# Nanobody variants against a Treponema hydrolase

The target is a putative hydrolase of the HAD superfamily from Treponema.

Target sequence: MLFIFDMGGVVTNTFLLTQLYKKLNITTEDFYKLCSSGEHDIWNLFQTGKINPQQFWDQFNERVAVSKDEKYRNVPVVENDLFRLYFHPSKNLETVELIQQLKKKHRVVCGTNTIDSHWENHMERGDYAFFNQTYASNKIGCAKPDPHFFELILEAEQAAAEDTFFTDDRADNVAAAASLGIHAELFTSAAELTEKWKIYF

Starting nanobody, numbered sequentially rather than by an antibody scheme: ELQLVESGGGLVQAGGSLTVSCAASGRTISNFISGWSRQAPGKERELVAVIFTRGSTKYADTVKGRFTISRDNAKNTLYLQMNSLKPEDTAMYYCAATSPGSNSNSYWGQGTQVTVSG

This is the structural model for those sequences.
């Protein structure tokens, strides 16, 4: 059987980019509003691998420079990739243990929404090494909750949805996988997920 | 509420055959992903066989070709036919079911002992 794990809030502990937004002198909400304020949502382009970190920050800086909104008047010009600098989540060791147990009899893969910056931080730390494969939105060009994200994984793995299991801490991602017939669980804790999936050990 | 009750365990000689049964009540077993797990003394519980709602089956490598999972929807009963039994098949055999889809619940029986002598 195939098991797909989300990364953030599941395999890695939730990591808040509080220091990044303090550096920018804006809220998380205003950051994403600026990203969506132009013809294209540059966060969505970044998350699906259509632009690299330099292109993302160049477009972000341009939107700050042309904005007439007072919320952005004290945003500094970003010269270094702040996601590379500030994003360093720890692993949830209980989830890693569940993955190792499932791998004894099953194929276990990662299905993650990410950006090139976060990907490089994880790669440098070996954070994907215990998966049989990793499917990342910035690499495959599609992101959760788009059901096509899961269709690409099923095709690449030659797996049927009825033989496939998924967990994510976001309800919209769980619903997207479930719409294809994947057995999807909302992640609340590794202990609760272990109780649900130990039938497959 | 789904309730699962195993029966048919016992003592059998090596090379022999045995069928264990799981009677389901309260709900229809064919609406669940259901199966058999076993636990030998001093070992962790392990999956033996699973049957999906659409009827497809999967088996542990240690039992492939020897064990067959099936269900009788009219009797609301799950079966495990065990052939060519070995002493290492000695364990408590548990019937289990899990609801398909999101926010699943799992249900377990109390188990039936299978002892293979030989």
């Amino acid at each position: 059987m195939l098991f797909i794990f989300d990364m953030g809030g599941v395999v890695t502990n939730t990591f808040l980019l509080t220091q990044l937004y303090k550096k920018l002198n804006i809220t998380t909400e205003d950051f994403y509003k600026l990203c969506s304020s132009g013809e294209h949502d540059i966060w969505n382009l970044f998350q699906t691998g259509k632009i690299n970190p330099q292109q993302f920050w160049d477009q972000f800086n341009e939107r700050v420079a042309v904005s007439k909104d007072e919320k952005y008047r004290n945003v500094p010009v970003v010269e270094n990739d702040l996601f590379r600098l500030y994003f360093h989540p720890s692993k949830n060791l209980e989830t890693v243990e569940l993955i190792q147990q499932l791998k004894k009899k099953h194929r276990v893969v990662c299905g993650t929404n990410t950006i090139d910056s976060h990907w490089e931080n994880h790669m440098e730390r070996g954070d994907y090494a215990f998966f049989n494969q990793t499917y990342a939105s910035n690499k495959i060009g599609c992101a959760k909750p788009d059901p096509h994200f899961f269709e690409l994984i099923l095709e690449a793995e030659q797996a049927a949805a009825e033989d496939t299991f998924f967990t994510d801490d976001r309800a919209d991602n769980v619903a997207a996988a479930a719409s294809l017939g994947i057995h999807a669980e909302l992640f609340t804790s590794a202990a609760e997920l272990t109780e649900k999936w130990k039938i497959y050990f | 509420e789904l309730q699962l009750v195993e029966s048919g365990g016992g003592l059998v000689q090596a090379g022999g055959s045995l069928t264990v049964s799981c009677a389901a009540s309260g709900r229809t077993i064919s609406n669940f992903i259901s199966g058999w797990s076993r636990q030998a003394p001093g070992k962790e519980r392990e999956l033996v066989a699973v049957i999906f709602t659409r009827g497809s089956t999967k088996y542990a490598d240690t039992v492939k070709g020897r064990f067959t999972i099936s269900r009788d929807n009219a009797k609301n009963t799950l079966y495990l036919q065990m052939n060519s039994l070995k002493p290492e098949d000695t364990a408590m055999y548990y019937c289990a079911a899990t609801s398909p889809g999101s926010n699943s619940n799992s249900y377990w029986g109390q188990g039936t002992q299978v002892t293979v002598s030989g």

All structures and outcomes here come from computational prediction, not from laboratory measurement.

## CDR2 and the target's acidic loop

What happens when the binder's CDR2 takes the mutation serine 56 to glycine? It is predicted to destabilize the complex relative to the starting design, which remains our reference, the best design so far. Ser56 hydrogen-bonds to target Glu162, whereas the variant has no reliable placement. Losing the hydroxyl and loosening the backbone may both contribute.

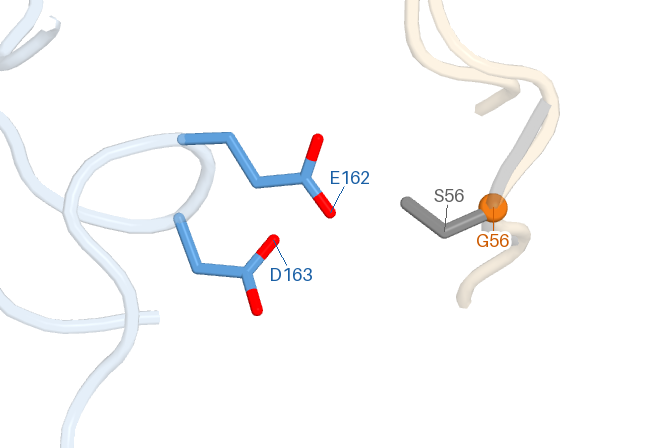
Serine 56 to glycine, overlaid on the earlier pose, with the old side chain gray, the new residue orange, and target Glu162 and Asp163 blue. Dashes in these pictures mark polar contacts in a single prediction; the discussion ignores those that don't recur across predictions.

What about lysine 58 to arginine, also in CDR2? The prediction is a less stable complex. Lys58 lies against target Asp163 and forms a salt bridge with it; with arginine, the binding arrangement is uncertain. Since the charge is preserved, the longer reach or broader tip is the likely problem.

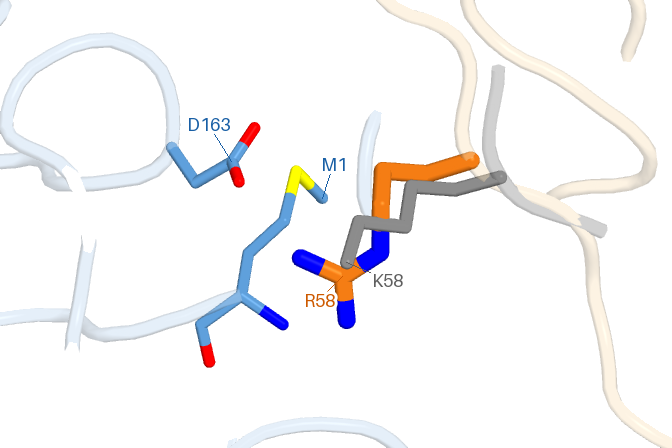
Lysine 58 to arginine, beside target Met1 and Asp163.

## Along CDR3

How does the binder respond to serine 106 to proline in CDR3? This mutation is expected to destabilize the complex. Ser106 only grazes target Glu195 and Lys196, so lost contacts explain little, and the variant cannot be placed with confidence. Proline may restrict the backbone in a way that disturbs the loop.

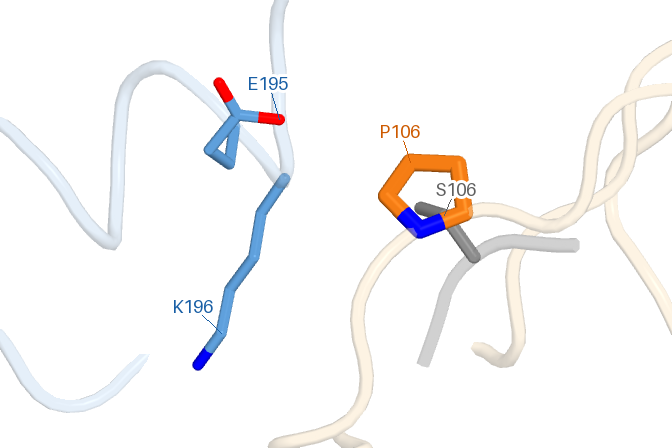
Serine 106 to proline, near target Glu195 and Lys196.

Suppose the mutation is glycine 101 to glutamine, earlier in the same loop: what follows? The modelled complex is destabilized. Gly101 makes only glancing contact with target Ala184 and Glu185, and glutamine yields no dependable pose. Perhaps this position needs glycine's small size or backbone freedom.

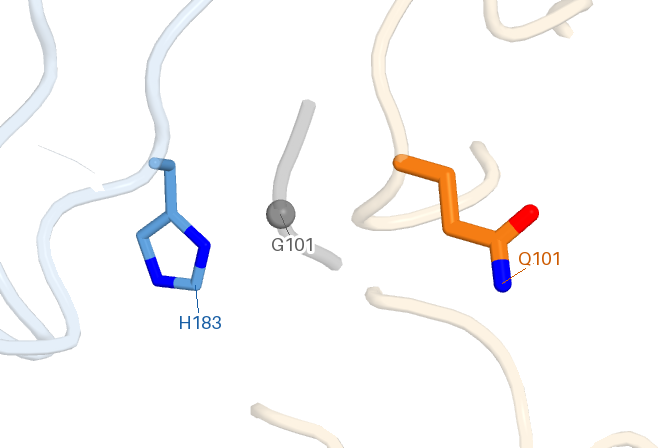
Glycine 101 to glutamine, with target His183.

And next door, serine 102 to isoleucine? This is predicted to stabilize the complex greatly, and the variant becomes the reference. Ser102 makes a backbone-to-backbone hydrogen bond with target Ala184, while Ile102 instead rests against target Val174 and Ala178. A hydrocarbon side chain plausibly covers this nonpolar patch better than a small hydroxyl group does.

The neighbours adjust too. Binder Gly101 and Asn103 now pair their backbones with that of target Ala184, and Asn103 gains a hydrogen bond to the backbone of target Leu186 while losing one to Glu185.

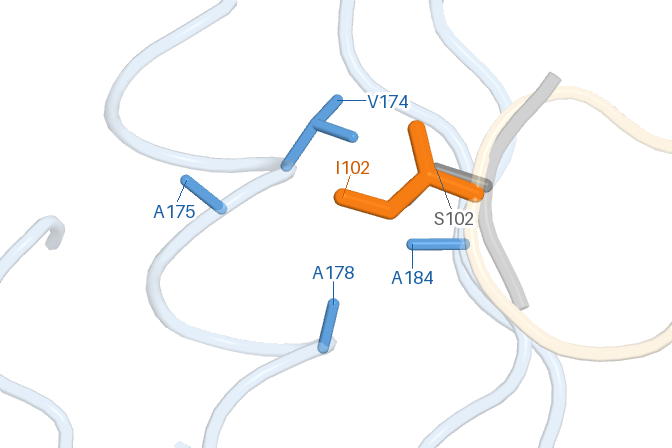
Serine 102 to isoleucine, among target Val174, Ala175, Ala178 and Ala184.

At that same position, what does isoleucine 102 to leucine do? It brings further predicted stabilization and is carried forward. Leu102 keeps the contacts with target Val174 and Ala178 and adds Ala184, although binder Ser106 loses a hydrogen bond to the backbone of target Lys196. The two side chains are isomers, which suggests that branching farther from the backbone fits this patch better.

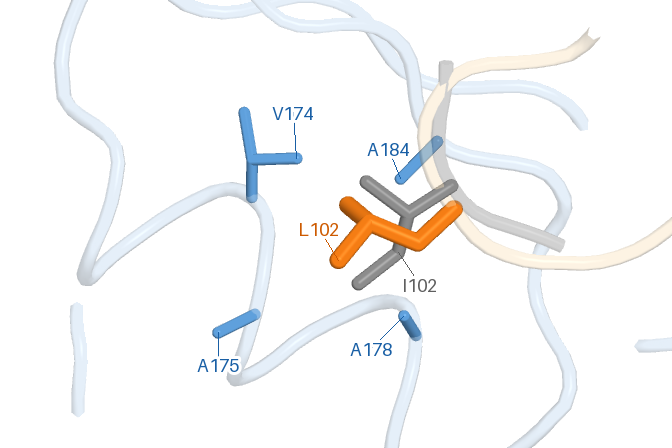
Isoleucine 102 to leucine, among target Val174, Ala175, Ala178 and Ala184.

Two residues along CDR3, how does serine 104 to tyrosine fare? It is predicted to destabilize the complex severely. Ser104 hydrogen-bonds to target Glu185 through its hydroxyl, and to Glu185 and Lys196 through its backbone. The tyrosine variant finds no convincing pose, possibly because such a close approach leaves no room for a ring.

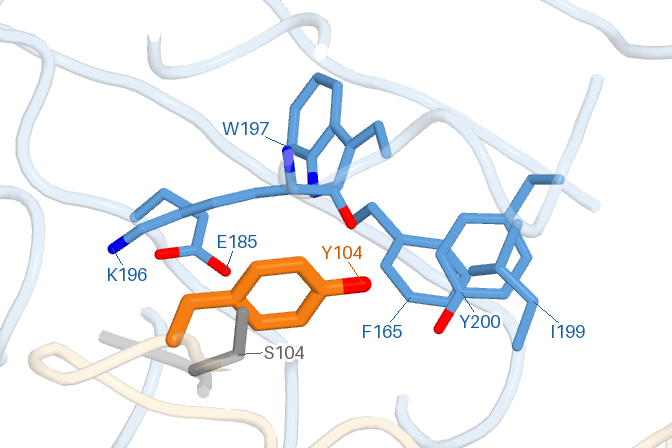
Serine 104 to tyrosine, overlaid on the earlier pose near target Phe165, Glu185, Lys196 and Tyr200.

What of serine 104 to aspartate? Again, the computed destabilization is large. The serine's bonds to target Glu185 and Lys196 give way to an unresolved arrangement. Aspartate is much smaller than tyrosine, but it also lacks serine's short hydrogen-bond donor, and it would probably repel Glu185.

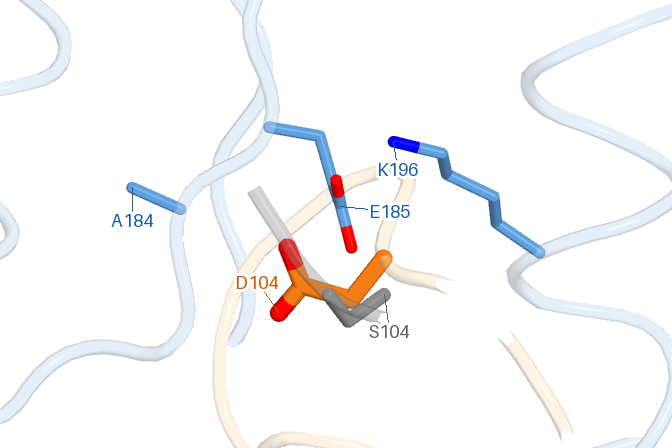
Serine 104 to aspartate, overlaid on the earlier pose near target Ala184, Glu185 and Lys196.

## The middle of CDR2

Back in CDR2, what comes of arginine 54 to tyrosine? The complex is predicted to be far less stable. In the reference, Arg54 leans against target Glu162, whereas the variant's position is poorly defined. A flexible, positive side chain may suit this acidic loop better than a rigid, neutral ring, though that contact alone hardly explains the size of the effect.

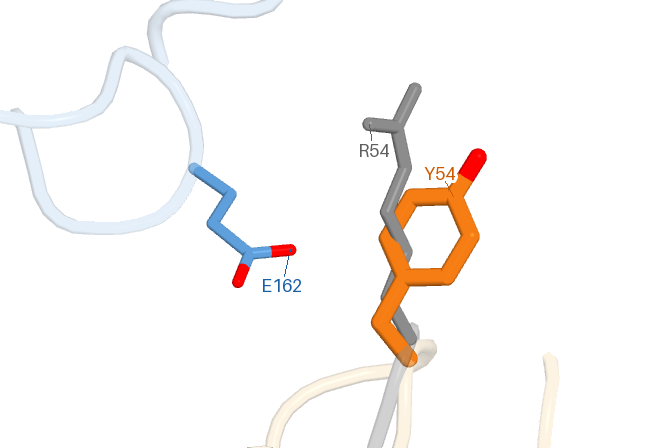
Arginine 54 to tyrosine, overlaid on the earlier pose beside target Glu162.

## Around the target's aromatic residues

Near the start of CDR3, what is the effect of threonine 98 to histidine? This step is predicted to stabilize the complex and gives a new reference. Thr98 scarcely reaches target Ile199 and Tyr200, but His98 hydrogen-bonds to Glu185 and Tyr200 and sits against Lys196 and Tyr200. Its ring offers both a flat surface and polar nitrogens, which seems to suit this mixed site.

Elsewhere, binder Ile33 gains contact with target Tyr200, and binder Phe52 with target Phe165 and His183. In exchange, binder Leu102 leaves target Ala178, and binder Gly101 and Asn103 lose backbone hydrogen bonds to target His183 and Ala184, respectively.

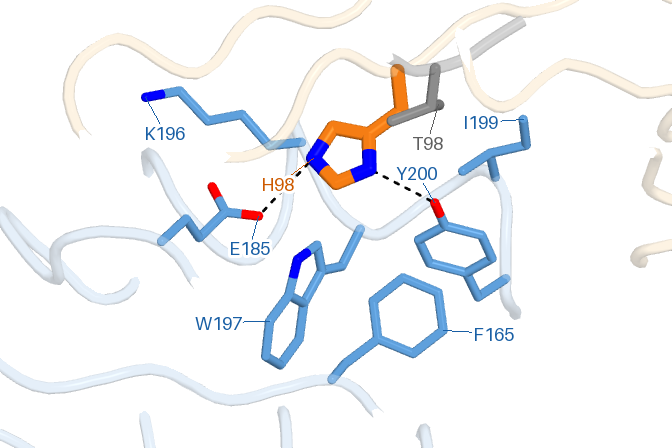
Threonine 98 to histidine, with target residues including Glu185, Lys196, Ile199 and Tyr200.

Over in CDR1, how does isoleucine 33 to glutamine compare? It strongly destabilizes the modelled complex. Ile33 nestles against the rings of target Phe165, His183 and Tyr200, while the variant has no trustworthy placement. Burying a polar amide among those rings probably costs more in lost hydration than it returns.

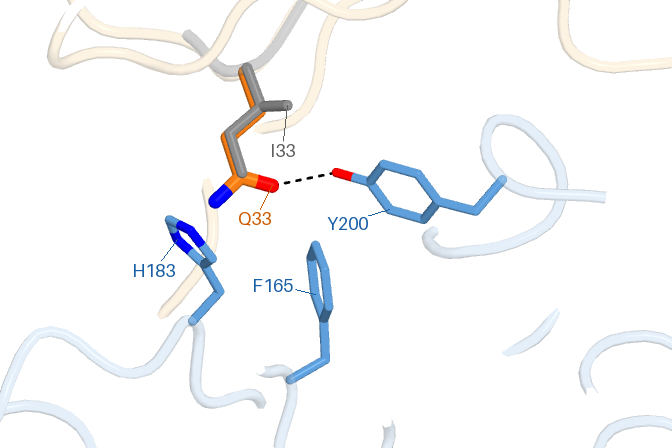
Isoleucine 33 to glutamine, facing target Phe165, His183 and Tyr200.

What if the mutation is phenylalanine 52 to valine, in CDR2? A large destabilization is predicted. Phe52 presses against target Phe165 and His183, whereas Val52 merely brushes Glu162 and appears too short to reach the rings. Other contacts shift, with binder Lys58 gaining target Met1 and binder Leu102 losing target Ala171, for example, but the gains do not compensate.

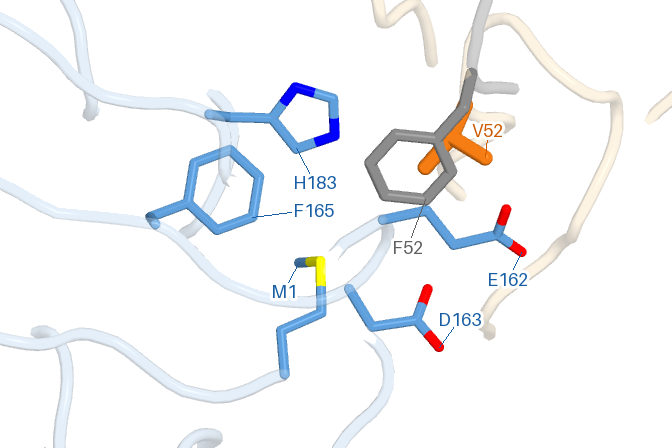
Phenylalanine 52 to valine, with target Met1, Glu162, Asp163, Phe165 and His183.

Returning to CDR1, what does isoleucine 33 to leucine bring? It is expected to destabilize the complex sharply. Isoleucine's fit against target Phe165, His183 and Tyr200 is replaced by no clear binding mode. The same exchange is favourable at binder position 102, so local shape, beyond hydrophobicity, seems to decide which isomer fits.

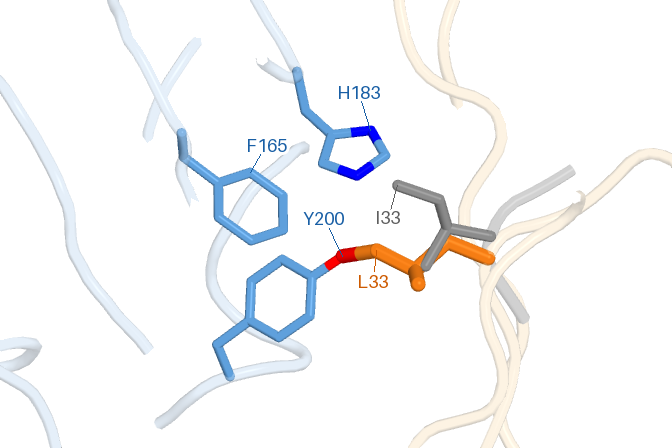
Isoleucine 33 to leucine, facing target Phe165, His183 and Tyr200.

And phenylalanine 52 to serine, in CDR2? Predicted stability falls steeply. The ring that meets target Phe165 and His183 is gone, and the binder's orientation becomes uncertain. Together with valine, this suggests that a small side chain, polar or not, cannot supply the surface needed here.

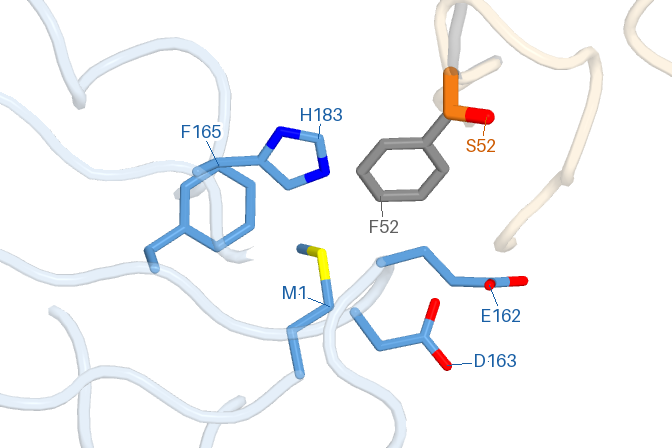
Phenylalanine 52 to serine, overlaid on the earlier pose near target Glu162, Phe165 and His183.

## CDR3 beside the target's strand and helix

In CDR3, where does serine 104 to arginine lead? It leads to a heavily destabilized complex in the prediction. Ser104 hydrogen-bonds to target Glu185 and Lys196, while the variant lacks a settled pose. Arginine could complement the glutamate, but it is bulky and would also approach the lysine. With aromatic, negative and positive replacements all disfavoured, serine's compact hydroxyl is probably what matters.

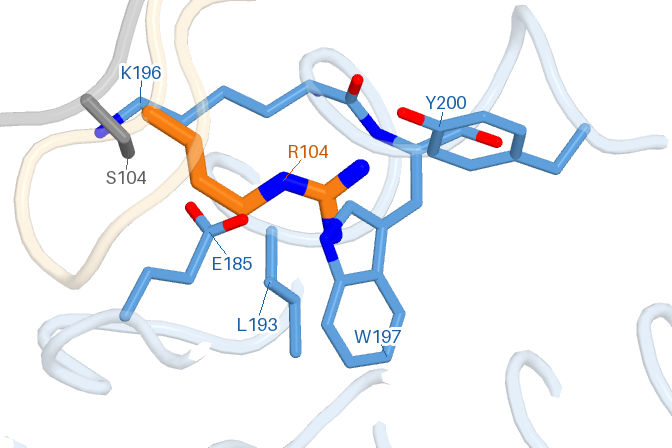
Serine 104 to arginine, overlaid on the earlier pose near target Glu185, Leu193, Lys196, Trp197 and Tyr200.

How does CDR1 take isoleucine 33 to phenylalanine? This mutation is predicted to destabilize the complex greatly. Rings can stack, yet no credible arrangement replaces isoleucine's contacts with target Phe165, His183 and Tyr200. Taken with glutamine and leucine, the result points to a snug space suited to a nonpolar side chain branched near the backbone.

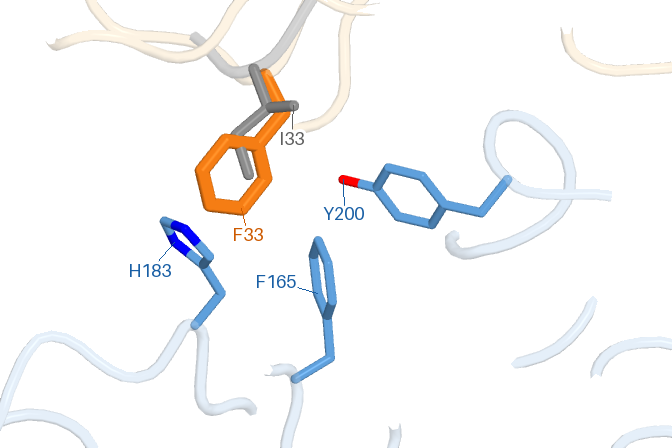
Isoleucine 33 to phenylalanine, overlaid on the earlier pose facing target Phe165, His183 and Tyr200.

What should we expect from glycine 101 to arginine in CDR3? The computed complex is much less stable. In this reference, Gly101 hydrogen-bonds backbone to backbone with target Ala184, and the variant's contacts cannot be assigned reliably. As with glutamine, a long side chain may keep the loop from lying close to the target's strand.

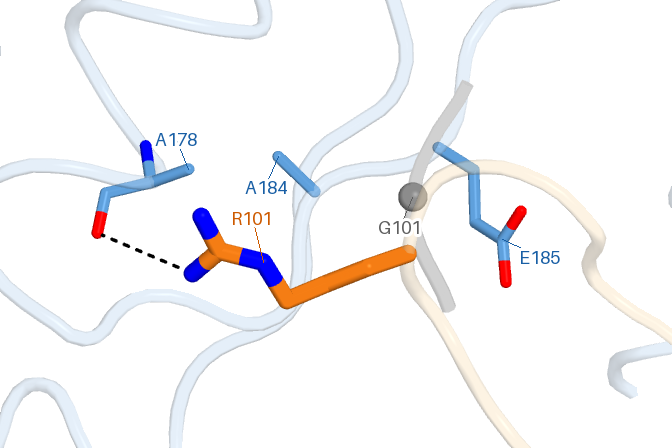
Glycine 101 to arginine, near target Ala178, Ala184 and Glu185.

What about asparagine 105 to glutamate, farther along that loop? It is predicted to stabilize the complex and joins the reference. Asn105 has no consistent partner on the target, and Glu105 only skims target Lys196. Meanwhile, binder Arg54 loses a salt bridge to target Glu162. Attraction between the glutamate and the lysine may help, but the contacts do not clearly explain the gain.

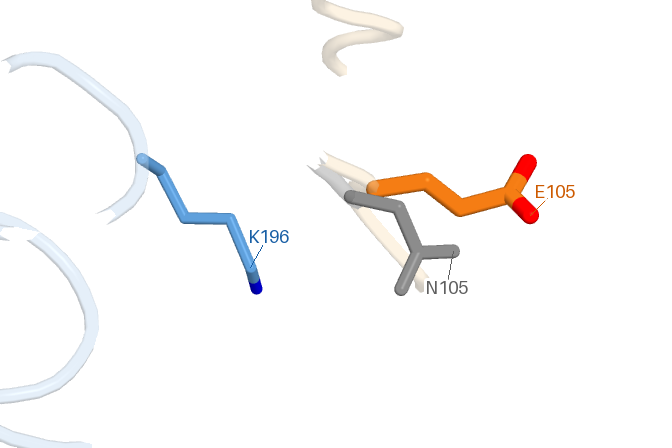
Asparagine 105 to glutamate, near target Lys196.

## The whole interface

The best design of the series combines threonine 98 to histidine, serine 102 to leucine and asparagine 105 to glutamate, all in CDR3. Its interface is modelled with confidence, and the complex is predicted to be far more stable than that of the starting design.

Final sequence: ELQLVESGGGLVQAGGSLTVSCAASGRTISNFISGWSRQAPGKERELVAVIFTRGSTKYADTVKGRFTISRDNAKNTLYLQMNSLKPEDTAMYYCAAHSPGLNSESYWGQGTQVTVSG

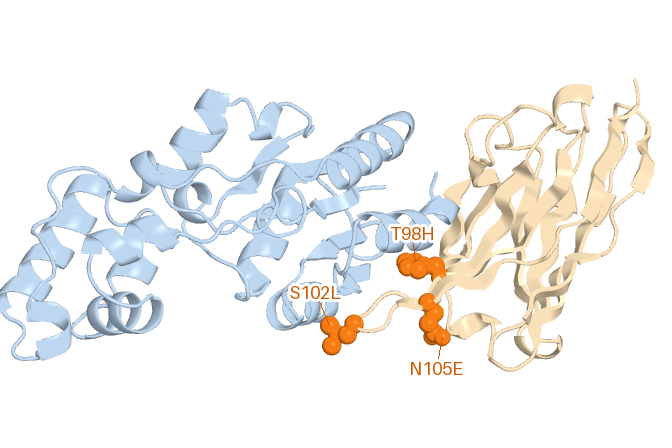
The final complex, with the target pale blue, the binder pale orange and the side chains that differ from the start as orange spheres.

So what does this target want from a binder? The predictions favor closely fitted nonpolar side chains at two patches. At one, binder Ile33 and Phe52 cover target Phe165 and His183, with Ile33 also reaching Tyr200. At the other, binder Leu102 meets target Ala171, Val174 and Leu186 in the final model.

Around these patches, they favor precise polar contacts: binder Gly101 pairing with the target's strand, binder His98 bonding to target Glu185 and Tyr200, and a small binder Ser104 engaging target Glu185 and Lys196. Binder Ser56 and Lys58 suit the target's acidic Glu162 and Asp163, while glutamate is preferred to asparagine at binder position 105 for less certain reasons. The binder's Glu46, Leu47, Ala96 and Trp108 also contact the target, but no step tests them.

The predictions argue against shrinking binder Phe52, reshaping Ile33, adding bulk at 101, adding bulk or charge at 104, and placing tyrosine at 54, glycine at 56 or proline at 106. Even conservative exchanges, such as leucine at 33 or arginine at 58, are disfavoured, so choose each side chain for its shape as well as its chemistry.